Scientist: The target is the Cro protein from Ruthgordonvirinae.

Target sequence: MQHGKPAILRVNQDAVRQGMKRKRIPNFDVLAERLSVSRATIYRTVTGSDTPNPAVLAGLHLWLGIPWTRLLVAEDPNVDTASERLAS

Starting antibody Fv, each chain numbered sequentially: VH: QVQLVQSGAEVKETGESLNISCKVSGNRFSRHYYSWVRQMPGNGLEWMGRIYQNFGDLNYRPSFQGHVTISADKSTSTAYLQWRSLKASDTAMYYCARSELGKDKSGNDGFNMAIWGQGTMVTVSS VL: EIVMTQSPLTLPVTPGAPASISCRSSQSLLDSDGKEYLDWYLQKPGQSPQLLIYLVSNRFSGVPDRFSGSGSGTDFTLKISRVEAEDVGVYYCMQDLKGVDFGQGTRLEIK

In silico complex, binder last:
Amino acid sequence: MQHGKPAILRVNQDAVRQGMKRKRIPNFDVLAERLSVSRATIYRTVTGSDTPNPAVLAGLHLWLGIPWTRLLVAEDPNVDTASERLAS
Amino acid sequence: QVQLVQSGAEVKETGESLNISCKVSGNRFSRHYYSWVRQMPGNGLEWMGRIYQNFGDLNYRPSFQGHVTISADKSTSTAYLQWRSLKASDTAMYYCARSELGKDKSGNDGFNMAIWGQGTMVTVSS
Amino acid sequence: EIVMTQSPLTLPVTPGAPASISCRSSQSLLDSDGKEYLDWYLQKPGQSPQLLIYLVSNRFSGVPDRFSGSGSGTDFTLKISRVEAEDVGVYYCMQDLKGVDFGQGTRLEIK
């Protein structure tokens, strides 16, 4: 199979949600303040609207205690199964 | 192609409860923010709050905190706005709106209320 | 909360003439990512609001190129190069940096 598009780095939303719960962070506004970034930057990084912001990734790892292997998910944009799962 | 279809107009009395709905046609319900926006008669738009079901992120404008409840049901692709006890000042048009996530044609991130429901008129009399 | 102040509140315009609507925020809308979270919406008579402009100057899909947005920091402007009858309605600026706040609206009228 030819590779058309490069792999996409995504954030594991469940890992972020669990980390926020463990640290008693109630919403993205508070998370943004704790990580010293904007709420919009949190949204884009966590929801996958763009390439994850390195500062957000670092903050999620350091201050929410999320291991890199739990936090980061690689997505193959050339696989129909990945597209189907995102559609649901 | 995505549509937000809101429940019908309501005529209520003060002190009654109310649940109005915003049903989303199409897919990916749980991967978007849904906002509720109030428009009192003759007045401008006022954001009330929003919910992201898949992540559980829920934010209220402070003036609405405790007075209304915003929720969503993934199984029915429906967002809700609820009152336990209506006030006469709750008389207004209520819109739901969906924020789009992702890039537009020019590569700019689109995080904006791009899709709106038709509105639900709520009239509260004493 | 960020106070969003629009001017004018009512804007009568001759068809074909340009129009300009100002929006001022009580604090900078510039995010650490270098973007400014200022959008413009139009509510035509009897209709739901519709998105016109996002991130200061980006036209939403299907919005005619006679609409343009500009500005930075705390001062933003929506311009319509040639007003048409279908442009009648109430225009709102909106910030989405810290919560969401709408301006009070500018009613565009054809005289």

Colleague: All structures and all shifts in binding here are computed predictions, unconfirmed by measurement.

Scientist: What do heavy Tyr52Leu and heavy Asp57Ser do?

Colleague: They are predicted to boost binding greatly, and this mutant becomes the current lead. The starting antibody has no reliable placement on the target. Now heavy Leu52 rests against target Phe28, while heavy Ser57, in the same CDR-H2 loop, touches target Asn27 and hydrogen-bonds to the Phe28 backbone. Smaller, uncharged side chains may fit here better, though either substitution could be responsible.

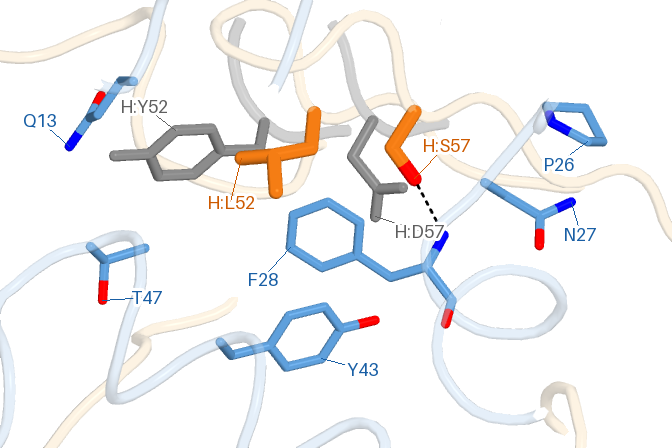
Heavy Asp57Ser and Tyr52Leu near target Asn27, Phe28 and Tyr43, with old side chains gray, new ones orange and target residues blue. In every panel, a dashed line is a polar contact in that particular model; some don't hold up in repeat predictions, and the text doesn't count them.

Scientist: How about heavy Tyr33Phe with heavy Gln53Leu?

Colleague: That pair is expected to hurt. Heavy Phe33 in CDR-H1 keeps the tyrosine's contact with target Tyr43 and adds Phe28 and Thr47. But position 53 loses its backbone hydrogen bond to target Arg17, heavy Phe55 leaves Thr47, and heavy Leu58 loses its bond to Asn27. The extra packing apparently cannot make up for a loosened CDR-H2.

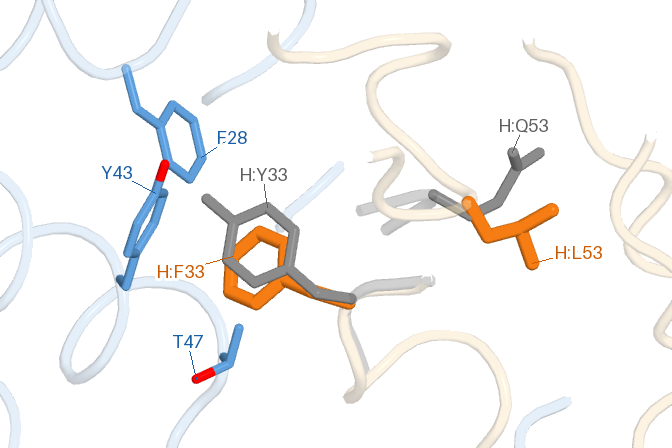
Heavy Tyr33Phe and Gln53Leu with target Phe28, Tyr43 and Thr47, the old binder overlaid on the new pose.

Scientist: And heavy Asn54Trp, heavy Lys103Thr and light Asp96Asn?

Colleague: This mutant is less likely to bind, by the model. Heavy Trp54 only grazes target Gln13, which the asparagine hydrogen-bonded. Removing the charges costs heavy 103 its salt bridge to target Asp50 and light 96 its bridge to Arg39, although a backbone bond remains there. The bridge from light Asp33 to Arg44 also goes. Lost charge pairing is a plausible cause.

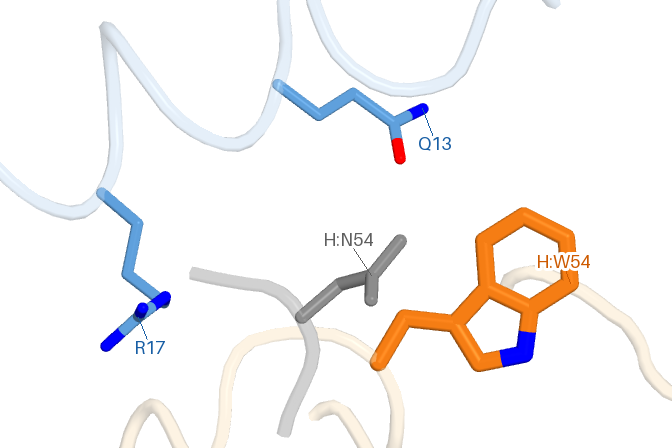
Heavy Asn54Trp beside target Gln13 and Arg17.

Scientist: What happens with heavy Ser57Thr and light Asp33Leu?

Colleague: They are predicted to diminish binding sharply, leaving no dependable pose. In the current lead, heavy Ser57 bonds to the target's Phe28 backbone and light Asp33, in CDR-L1, pairs with target Arg44. Threonine's extra methyl might crowd the first site, and leucine cannot form a salt bridge at the second.

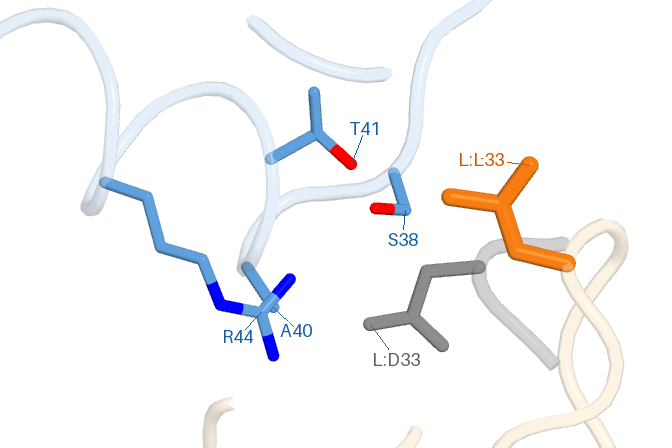
Light Asp33Leu near target Ser38, Thr41 and Arg44, laid onto the earlier design's pose.

Scientist: Take heavy Leu58Ile, heavy Asp109Gln and light Tyr37Val.

Colleague: These are expected to help, and all three carry forward into the current lead. Heavy Ile58 retains the backbone bonds to target Pro26 and Asn27, and heavy Gln109 lies against Arg44 as the aspartate did. Light Val37 gives up the tyrosine's contact with Ala40. Elsewhere, heavy Tyr33 trades Tyr43 for Arg39, heavy Arg50 also settles against Arg39, and heavy Asn54 gains a backbone bond to Arg17, while light Asp96 loses its backbone bond to Arg39. The substituted residues gain no contacts, so the benefit may be indirect.

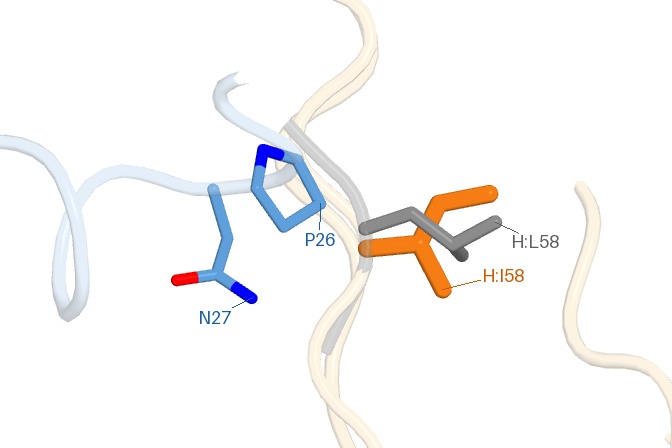
Heavy Leu58Ile alongside target Pro26 and Asn27.

Scientist: In CDR-H3, what about heavy Leu101Glu and heavy Phe111Tyr?

Colleague: The model makes binding much less likely. Heavy Leu101 lay against target Arg44; the glutamate instead touches Tyr43 and hydrogen-bonds to Ser49, without forming a bridge to the arginine. Heavy Tyr111 keeps Ala40 and Tyr43 but loses Arg39, and heavy Phe55 slips off Thr47. This helical surface seems to prefer nonpolar cover despite its charges.

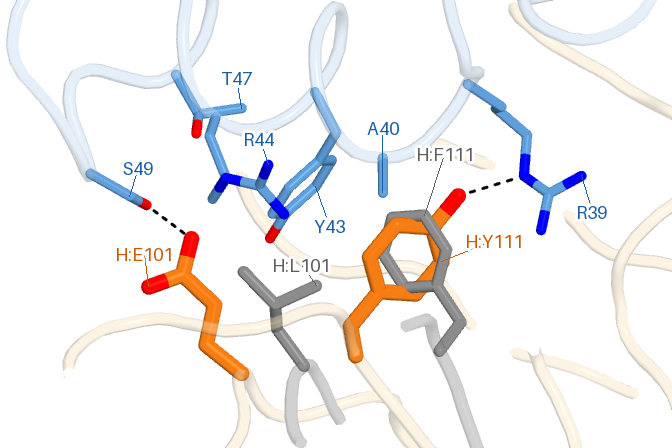
Heavy Phe111Tyr and Leu101Glu with target Arg39, Tyr43, Arg44 and Ser49.

Scientist: How do heavy Arg50Glu and light Asp33Tyr fare?

Colleague: They are expected to hurt badly. Heavy Arg50 bridges to target Asp29 while sitting near the like charge of Arg39, and glutamate swaps that bridge for one with Arg39. Light Asp33, which in the current lead hydrogen-bonds to target Ser38 and Thr41, becomes a tyrosine resting on Asn53. Light Ser32 also loses its bond to the Ser38 backbone. Relieving a repulsion does not guarantee a gain when other polar contacts are given up.

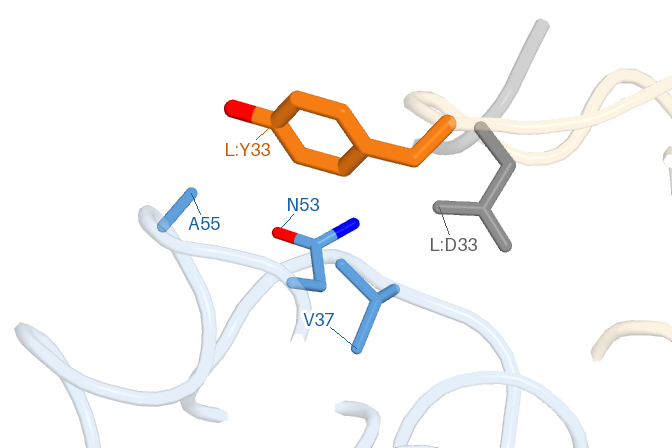
Light Asp33Tyr near target Val37, Asn53 and Ala55, the old binder overlaid on the new pose.

Scientist: What of heavy Arg31Phe, heavy Gly56Met and light Asp33Ser?

Colleague: Predicted binding diminishes. Heavy Phe31 keeps the backbone bond to target Tyr43 and trades a hydrogen bond with Ser49 for packing against Gln13 and Thr47, while heavy Phe55 loses Thr47. Heavy Met56, like the glycine, merely brushes Arg17 and Pro26. Light Ser33 does not maintain the bonds to Ser38 and Thr41, which suggests that a small hydroxyl cannot stand in for the carboxylate.

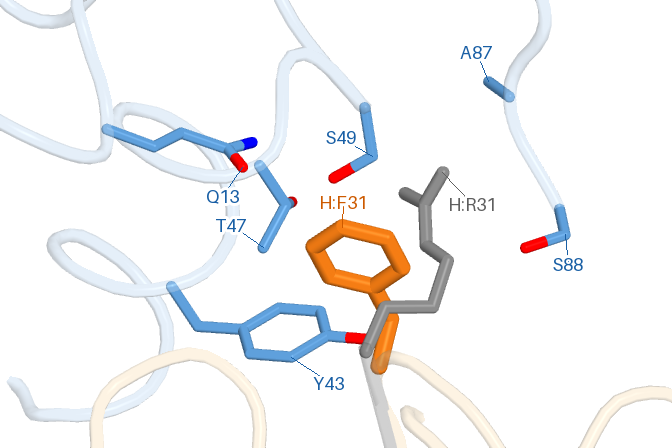
Heavy Arg31Phe with target Gln13, Tyr43, Thr47 and Ser49.

Scientist: And heavy Asn54Thr with light Gly99Ser?

Colleague: The pair is predicted to diminish binding. Heavy Thr54 preserves the backbone bond to target Arg17 and touches Gln13, but lacks the asparagine's hydrogen bond to the Ser88 backbone. Light 99, in CDR-L3, goes from skimming target Asp29 to no lasting contact. The lost hydrogen bond may matter, though it involves the target's last residue, which could be mobile.

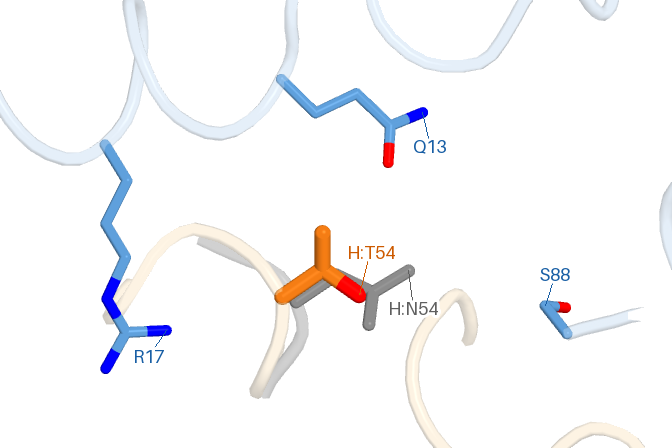
Heavy Asn54Thr among target Gln13, Arg17 and Ser88.

Scientist: Suppose heavy Asn54Thr comes with heavy Phe55Gly and heavy Phe111Ile.

Colleague: Binding becomes far less likely by the model, and no trustworthy pose emerges. In the current lead, heavy Phe55 nestles among target Gln13, Val16, Phe28, Val46 and Thr47, and heavy Phe111 covers Arg39, Ala40 and Tyr43. Glycine would leave the first site empty, and isoleucine lacks a flat ring for the second. Since heavy Thr54 was compatible with a pose before, the missing rings are the likelier cause.

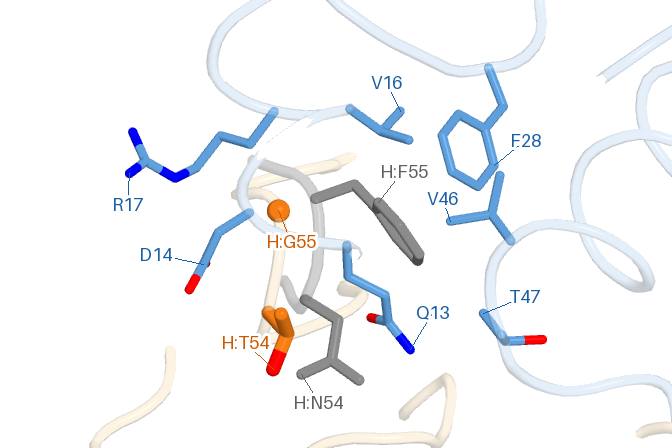
Heavy Phe55Gly and Asn54Thr with target Gln13, Val16, Arg17, Phe28, Val46 and Thr47.

Scientist: What follows from heavy Leu52Val, heavy Ser57Asp and light Gly99Tyr?

Colleague: They are expected to hurt a great deal. The shorter heavy Val52 loses target Phe28 and scarcely reaches Tyr43. Heavy Asp57 keeps the Phe28 backbone bond and bridges to Arg39, but leaves Asn27, and light Tyr99 finds no steady partner. The pose shifts: heavy Arg28 gains a bridge to target Glu84, while heavy Arg50 loses Asp29 and heavy Arg31 loses its bond to Tyr43. The new salt bridges seem a poor exchange for the original fit.

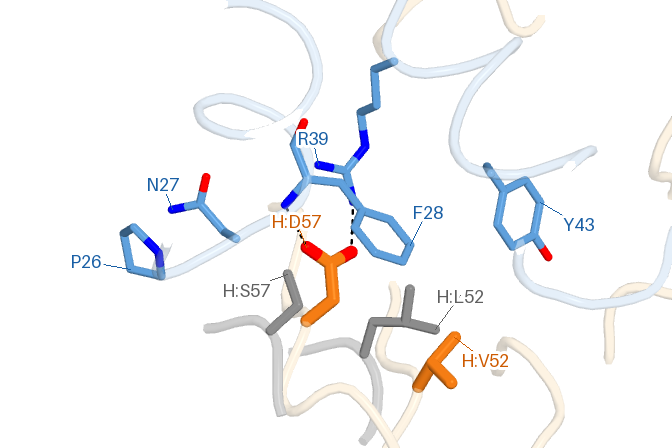
Heavy Ser57Asp and Leu52Val near target Asn27, Phe28, Arg39 and Tyr43.

Scientist: How about heavy Arg50Glu, heavy Asn54Thr and light Asp31Glu?

Colleague: A steep fall in binding is predicted, with no reliable pose to inspect. Light Asp31 only brushed target Ser38, whereas heavy Arg50 held Asp29 and heavy Asn54 bonded to Arg17 and Ser88. Both heavy substitutions have appeared in other unfavorable mutants, so they are suspects, but neither is tested alone.

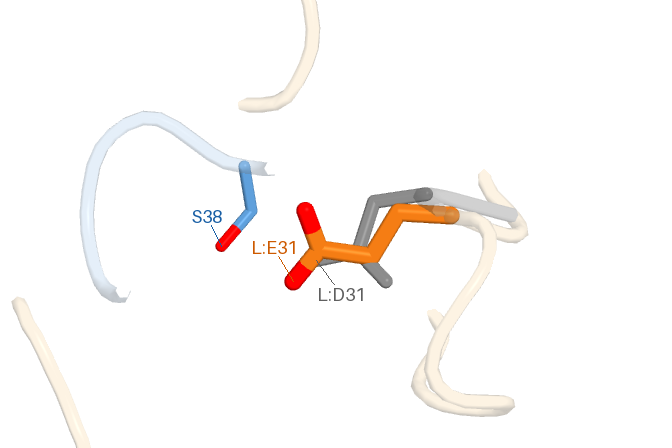
Light Asp31Glu beside target Ser38, laid onto the earlier design's pose.

Scientist: And heavy Leu101Phe with light Asp31Tyr?

Colleague: That mutant is much less likely to bind, by the model, and has no settled placement. An aromatic ring might be too bulky where heavy Leu101 meets target Arg44, or where light Asp31 skirts Ser38. The contacts cannot tell us which.

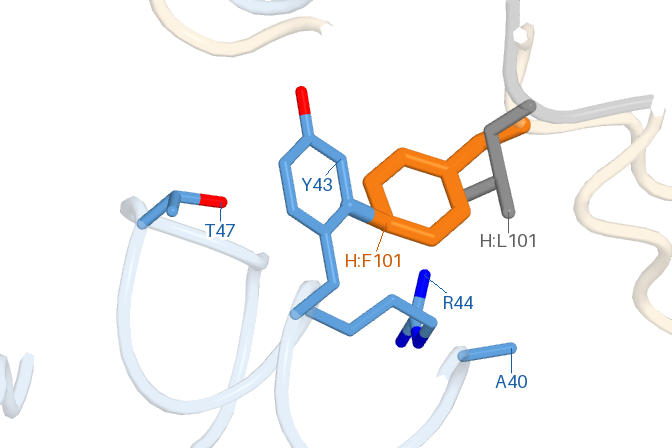
Heavy Leu101Phe with target Ala40, Tyr43, Arg44 and Thr47.

Scientist: What do heavy Gly56Asp and light Ser32Ala do?

Colleague: They are predicted to boost binding, and both join the current lead. Heavy Gly56 hardly touched target Arg17, but the aspartate lies against it and forms a salt bridge. Methionine gained nothing there, so charge probably matters more than size. Light Ala32 exchanges a hydrogen bond to the target's Ser38 backbone for nonpolar contact with Val37. Either change, or both, could supply the gain.

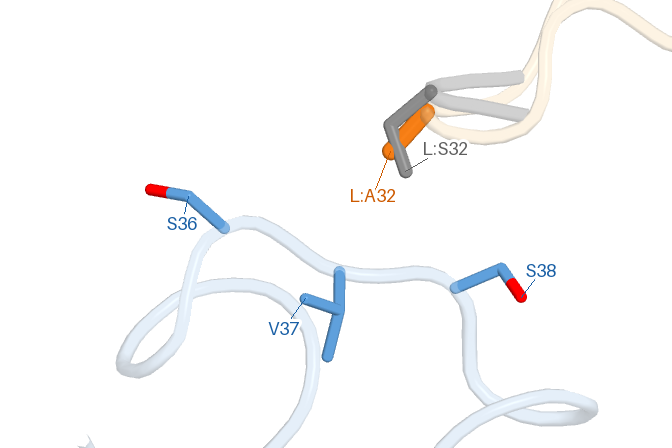
Light Ser32Ala next to target Ser36, Val37 and Ser38.

Scientist: How do heavy Arg31Asn and heavy Ser99Glu compare?

Colleague: Predicted binding is essentially unchanged, so the current lead stays. Heavy Asn31 keeps the backbone bond to target Tyr43 and touches Thr47 instead of hydrogen-bonding to its backbone. Heavy Glu99 bridges to Arg39, where serine had no stable contact. Light Asp96 already pairs with that arginine, so another acid may add little.

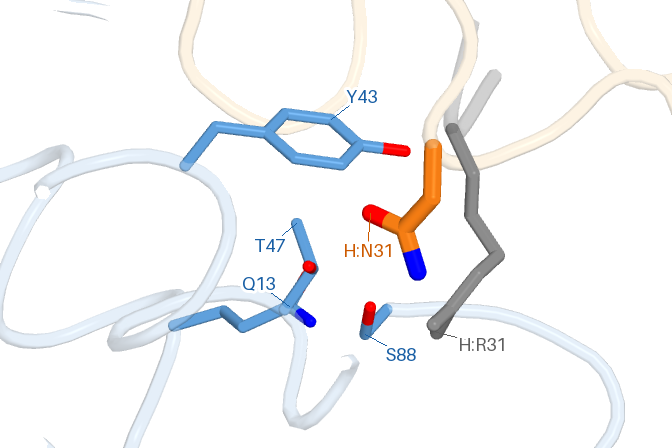
Heavy Arg31Asn with target Gln13, Tyr43 and Thr47.

Scientist: And heavy Arg50Glu with heavy Leu52Trp?

Colleague: They are expected to hurt severely, and the model finds no convincing pose. Glutamate would replace the heavy Arg50 bridge with a like charge near target Asp29. Tryptophan may overfill the space heavy Leu52 occupies against Phe28 and Tyr43.

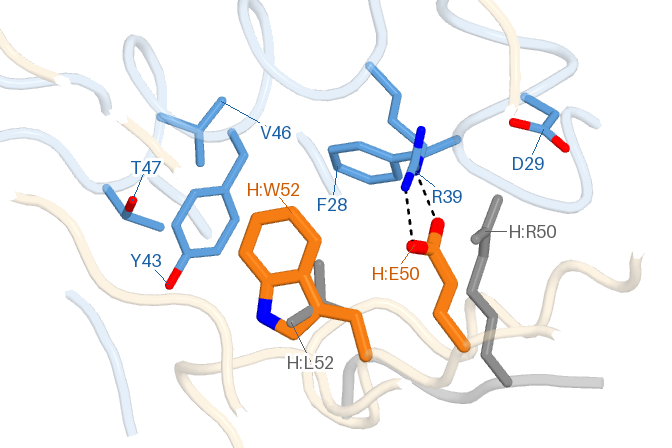
Heavy Leu52Trp and Arg50Glu near target Phe28, Asp29, Arg39 and Tyr43.

Scientist: Which design is best overall?

Colleague: The current lead, which is predicted to bind far better than the start. It carries heavy Tyr52Leu, Gly56Asp, Asp57Ser, Leu58Ile and Asp109Gln, with light Ser32Ala and Tyr37Val.

Final sequence: VH: QVQLVQSGAEVKETGESLNISCKVSGNRFSRHYYSWVRQMPGNGLEWMGRILQNFDSINYRPSFQGHVTISADKSTSTAYLQWRSLKASDTAMYYCARSELGKDKSGNQGFNMAIWGQGTMVTVSS VL: EIVMTQSPLTLPVTPGAPASISCRSSQSLLDADGKEVLDWYLQKPGQSPQLLIYLVSNRFSGVPDRFSGSGSGTDFTLKISRVEAEDVGVYYCMQDLKGVDFGQGTRLEIK

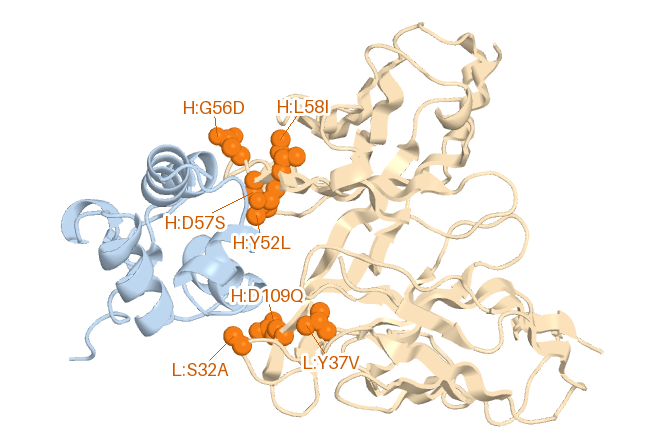
The final complex, with the target pale blue, the binder pale orange and side chains that differ from the start as orange spheres.

Scientist: So what does this target want from a binder?

Colleague: The predictions favor a closely fitted CDR-H2. That means phenylalanine at heavy 55 among target Val16, Phe28 and Val46, a medium-sized leucine at heavy 52 against Phe28 and Tyr43, and a small serine at heavy 57, with the heavy 58 backbone bonded to Pro26 and Asn27. In CDR-H3, they favor nonpolar heavy Leu101 and Phe111 over the target helix bearing Arg39, Tyr43 and Arg44.

Around that core, they favor heavy Asp56 for target Arg17, heavy Arg50 for Asp29, light Asp96 for Arg39, and light Asp33 for Ser38 and Thr41. Because the substitutions come in groups, each preference is an inference. The predictions argue against resizing heavy 52, removing the phenylalanine rings, reversing the charge at heavy 50, replacing heavy Asn54 or light Asp33, and chasing new salt bridges at the expense of the existing fit.